Scientist: The target is a sortase from Streptomyces, possibly just one domain of it: MSLRTTQVIVPAGTAPTFSATTASDTMEVGDRLFAVYRSAHSATVTVTVLGEQVLENGDVAPNKSYTLAIGSTTMQEKWIPLFKSYHDATTGLATITCSPLDATITMAVVRR

The starting minibinder is: SVTIKVQVKRGPRETMLRIFDRLEDQGFETVIERRGNVLEVDADNPNMSEDEERAVMKEIFEDLGLEIIEEN

Colleague: Every structure and binding outcome here is a computed prediction, not a measurement.

Scientist: Does the E24Y substitution in the binder tend to improve or spoil binding?

Colleague: It is predicted to do neither. On the binder's first helix, E24 forms a salt bridge with target R112. Tyrosine instead hydrogen-bonds to target D31, and binder R13 gains contact with target A15. These changes may offset each other, and the starting design remains the parent sequence.

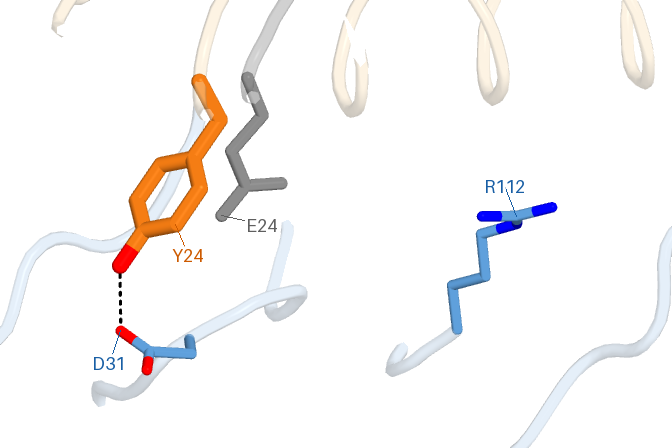
E24Y near target D31 and R112, with the old side chain gray, the new one orange and target residues blue. Here and below, any dashes link polar atoms that lie close in one sampled model; some don't hold up in repeat predictions, and the text doesn't count them.

Scientist: How would you characterise the impact of R35Q on the bound state?

Colleague: Its modelled stability is about the same. From a binder loop, R35 rests against target T74 and Q76. Glutamine keeps only Q76, and binder R34 stops nestling against target E77, apparently at little cost.

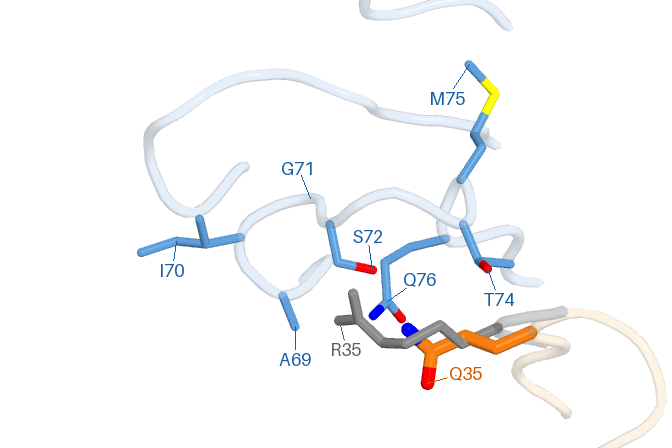
R35Q beside target T74, M75 and Q76.

Scientist: Weaker or stronger: the binder with D21W?

Colleague: Weaker, by prediction. D21, on the first helix, forms salt bridges with target R32 and R112. Tryptophan puts a bulky neutral ring where an acid meets those positive charges, which probably explains why the candidate has no reliable placement on the target.

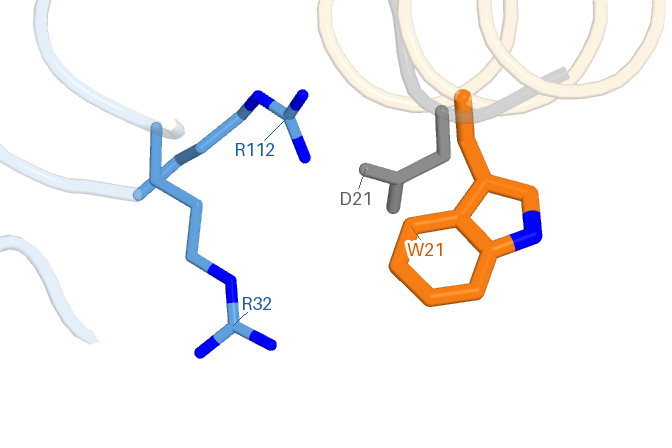
D21W with target R32 and R112.

Scientist: Would the R35K candidate bind more weakly than the parent sequence, or more strongly?

Colleague: Probably neither; they are predicted to be roughly equal. Lysine preserves the charge and the contact with target Q76 but loses T74, much as glutamine does.

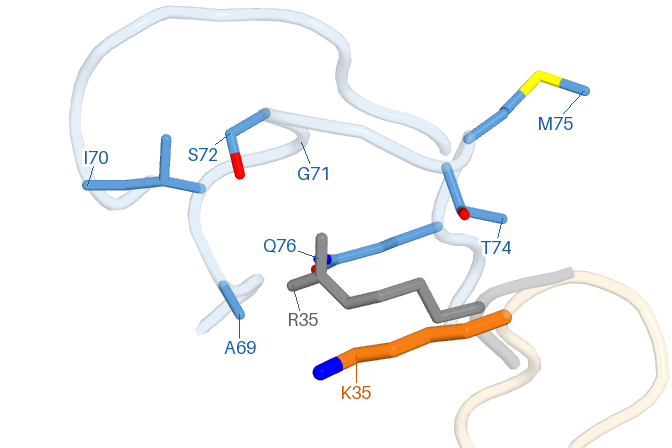
R35K beside target T74, M75 and Q76.

Scientist: What does I32N do to recognition of the target?

Colleague: Predicted recognition suffers. I32, on the binder's second strand, makes a backbone-to-backbone hydrogen bond with target W79, and with asparagine no dependable bound arrangement emerges. Asparagine could make that same bond, so I infer that isoleucine's hydrophobic, strand-favoring side chain helps hold the backbone in position.

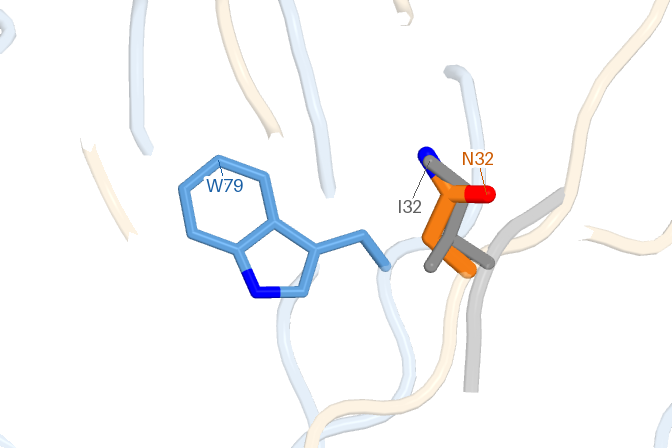
I32N next to target W79.

Scientist: Does R35A improve binding or spoil it?

Colleague: It seems to do neither in the prediction. Where arginine leans on target T74 and Q76, alanine only grazes that loop. A long side chain looks dispensable here.

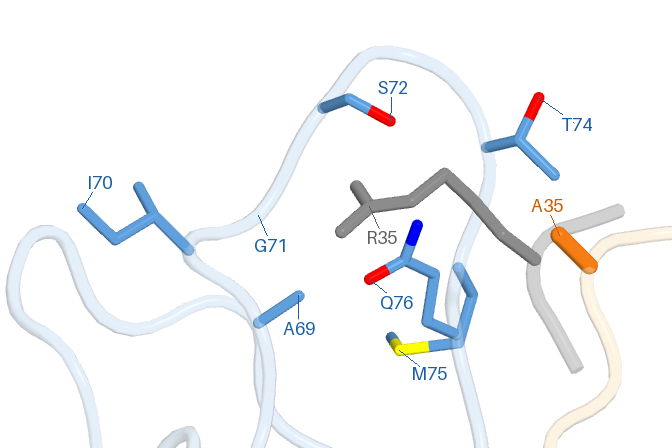
R35A beside target T74, M75 and Q76.

Scientist: How does M16L affect the bound state?

Colleague: It is predicted to be greatly stabilised, and this candidate becomes the parent sequence. Both side chains lie against target W79 from the first helix, so the contacts alone don't explain the gain. Leucine is branched and less flexible, and may fit the indole ring more snugly while giving up less freedom.

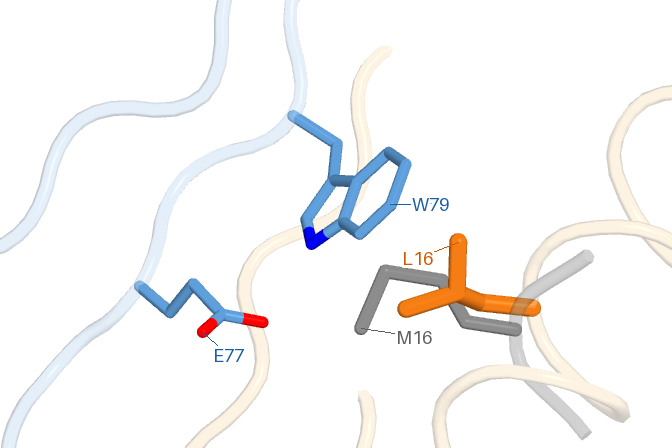
M16L with target E77 and W79.

Scientist: With L17F added, is the binder weaker or stronger?

Colleague: Neither, as modelled. In the parent sequence, helix residue L17 touches target F34, W79 and R112. Phenylalanine keeps W79 and R112 but exchanges F34 for I9 and P11. Binder R13 loses its contact with target W79 and its salt bridge to E77, but also escapes the like charge of target R38. The changes may balance, and leucine stays.

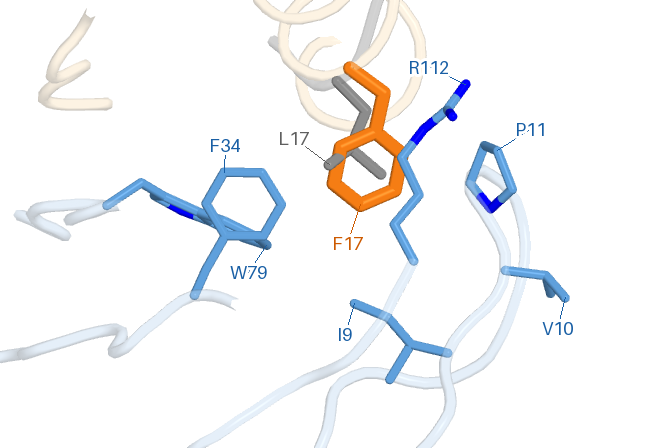
L17F among target I9, P11, F34, W79 and R112.

Scientist: Would R35Q bind more weakly or more strongly now that the parent sequence has L16?

Colleague: Roughly equally, the prediction suggests. Here R35 hydrogen-bonds to target S72 and the backbone of T74, and rests against Q76. Glutamine retains only the Q76 contact, so those bonds appear to add little.

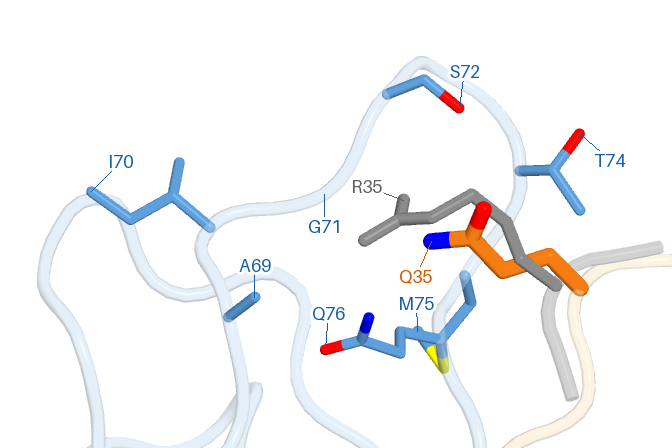
R35Q with target S72, T74 and Q76.

Scientist: Can you help me understand the effect of L17Q on recognition?

Colleague: Recognition is predicted to suffer. Glutamine keeps target R112 but loses the aromatic F34 and W79. Binder F20 picks up target R112, while binder R13 and E33 lose target W79 and Q76, respectively. Since phenylalanine is tolerated, this patch probably needs a hydrophobic side chain.

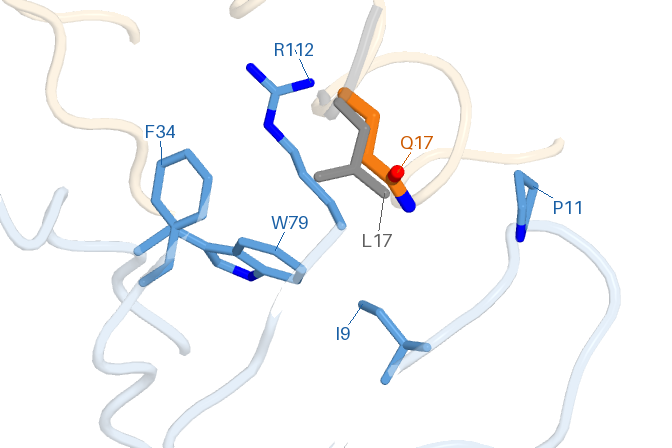
L17Q with target F34, W79 and R112.

Scientist: Does R34N tend to improve or spoil binding?

Colleague: It improves predicted binding and joins the parent sequence. On the second strand, binder R34 pairs its backbone with target E77, lies against it and forms a salt bridge. Asparagine keeps the pairing and close contact, with a hydrogen bond replacing the salt bridge, although binder E33 loses target Q76. A short polar side chain may engage E77 with less loss of flexibility.

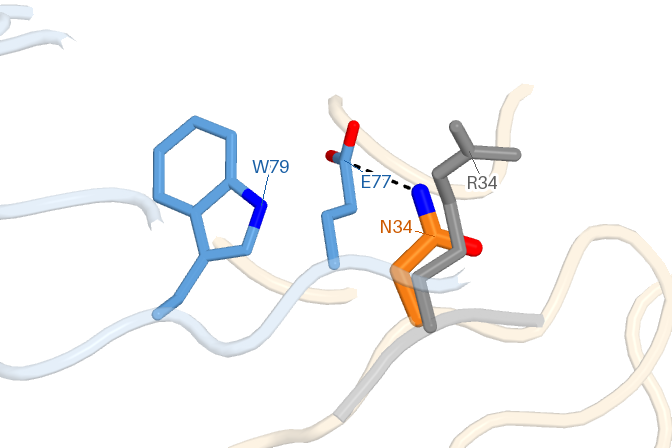
R34N beside target E77 and W79.

Scientist: What is the impact of N34L on the bound state?

Colleague: It is destabilised in the model, so asparagine stays. Leucine preserves the backbone pairing with target E77 but loses the other hydrogen bond and the close fit, even as binder R35 gains target T74. Though similar in size to asparagine, it has no polar group for the carboxylate, which is the likely problem.

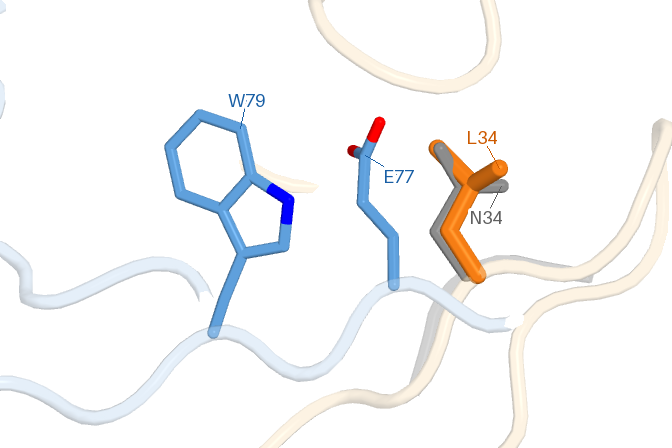
N34L beside target E77 and W79.

Scientist: Weaker or stronger with E33N?

Colleague: Stronger by prediction, so this becomes the parent sequence. Binder E33, on the same strand, lies against target K78 and forms a salt bridge with it. Asparagine gives up that bridge, stays against K78 and hydrogen-bonds to the backbone of target E77. Binder R35 also gains a hydrogen bond to the backbone of target M75. Fastening the strand to the target's backbone may be worth more than a flexible charge pair.

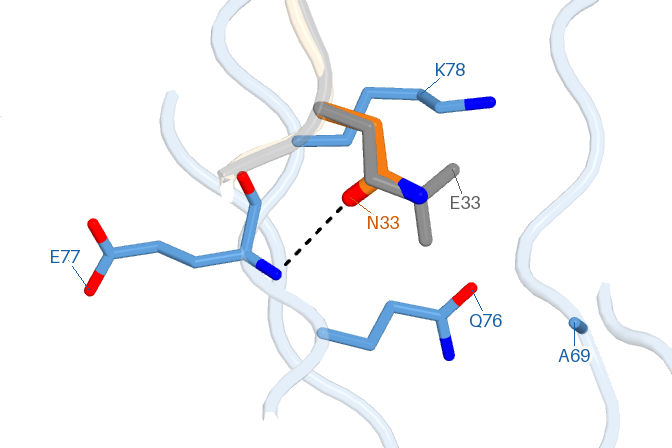
E33N with target Q76, E77 and K78.

Scientist: Would R35L bind more weakly than this parent sequence, or more strongly?

Colleague: Probably neither, going by the model. Arginine's contact with target T74 and its bond to the M75 backbone give way to a glancing touch, while binder N33 gains a hydrogen bond to target Q76. Position 35 again looks permissive.

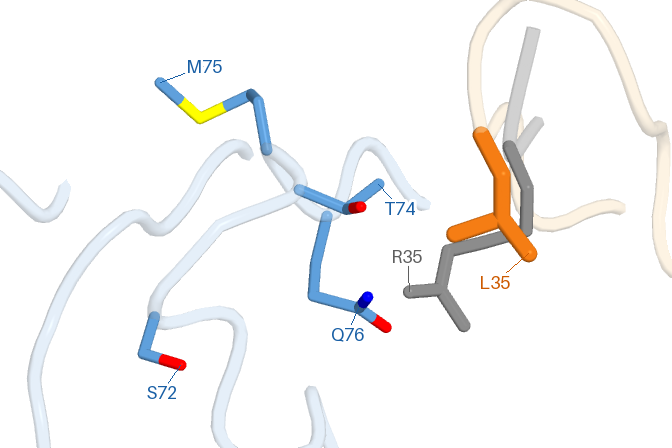
R35L beside target S72, T74, M75 and Q76.

Scientist: How well does the binder recognise the target with L16Y?

Colleague: Far less well, according to the prediction. Leucine sits against target W79, whereas the tyrosine candidate finds no convincing way to dock. With methionine workable and leucine much better, I infer a tight space that suits a compact aliphatic group and cannot take a large ring with a hydroxyl.

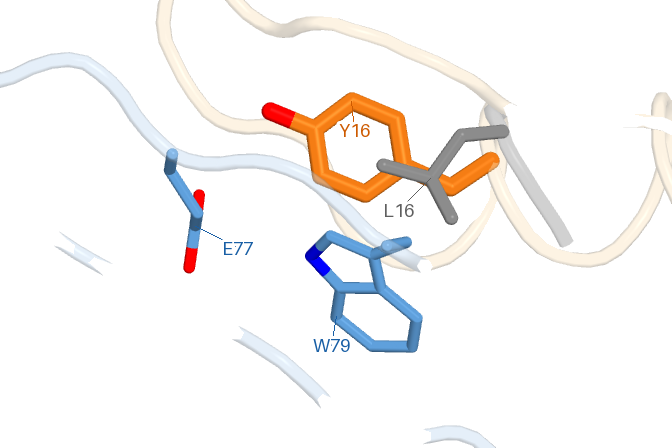
L16Y with target E77 and W79.

Scientist: Does E29I improve or spoil binding?

Colleague: It is expected to do neither. On the second strand, both glutamate and isoleucine touch target F83, so the extra hydrophobicity brings no evident benefit. Binder N33 gains a hydrogen bond to target Q76, while binder R35 loses its bond to the backbone of target M75.

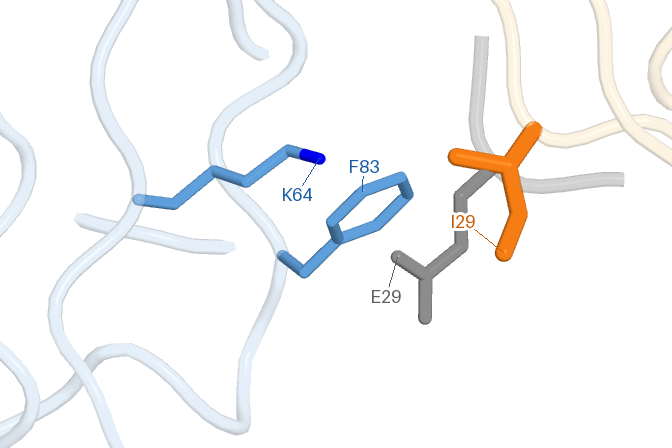
E29I near target K64 and F83.

Scientist: How would you characterise the bound state with E24H?

Colleague: Essentially unaltered, as computed. In this parent sequence, E24 only brushes target P81 and F83, and histidine makes no consistent contact. Binder R35 loses its bond to the backbone of target M75, apparently with little consequence. Position 24 looks peripheral.

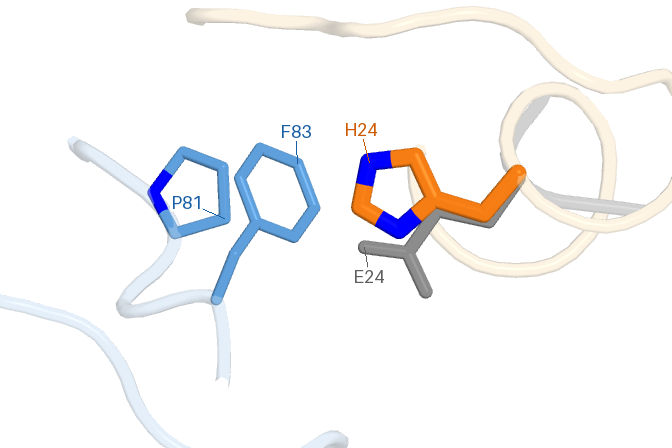
E24H near target P81 and F83.

Scientist: Which design is best overall?

Colleague: The one carrying M16L, E33N and R34N. It is predicted to bind far better than the start, with a confidently modelled interface. Its sequence is: SVTIKVQVKRGPRETLLRIFDRLEDQGFETVINNRGNVLEVDADNPNMSEDEERAVMKEIFEDLGLEIIEEN

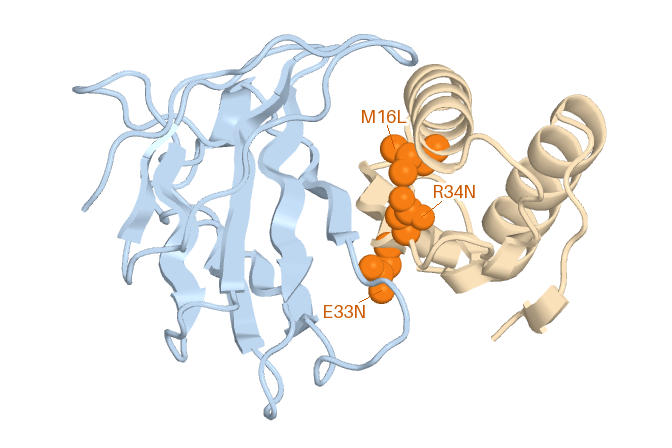
The final complex, with the target pale blue, the binder pale orange and side chains that differ from the start as orange spheres.

Scientist: What does this target want from a binder?

Colleague: The predictions favor hydrophobic cover for target W79 and F34, supplied by the binder's first helix. Position 16 does best with leucine, and position 17 takes leucine or phenylalanine. Binder F20 and R13 also contact W79, though neither is varied. An acid at 21 appears important for pairing with target R112.

They also favor a strand running along target E77 to W79, with backbone hydrogen bonds from binder positions 32 and 34. Isoleucine suits 32, and at 33 and 34 short, polar asparagines beat the original charged residues, despite the lost salt bridges. Binder positions 24, 29 and 35 tolerate the substitutions tried without gaining from them.

The things to avoid, on these predictions, are a bulky ring at 16, a polar amide at 17 or 32, a large neutral replacement for the acid at 21, and a nonpolar side chain at 34, where it faces target E77.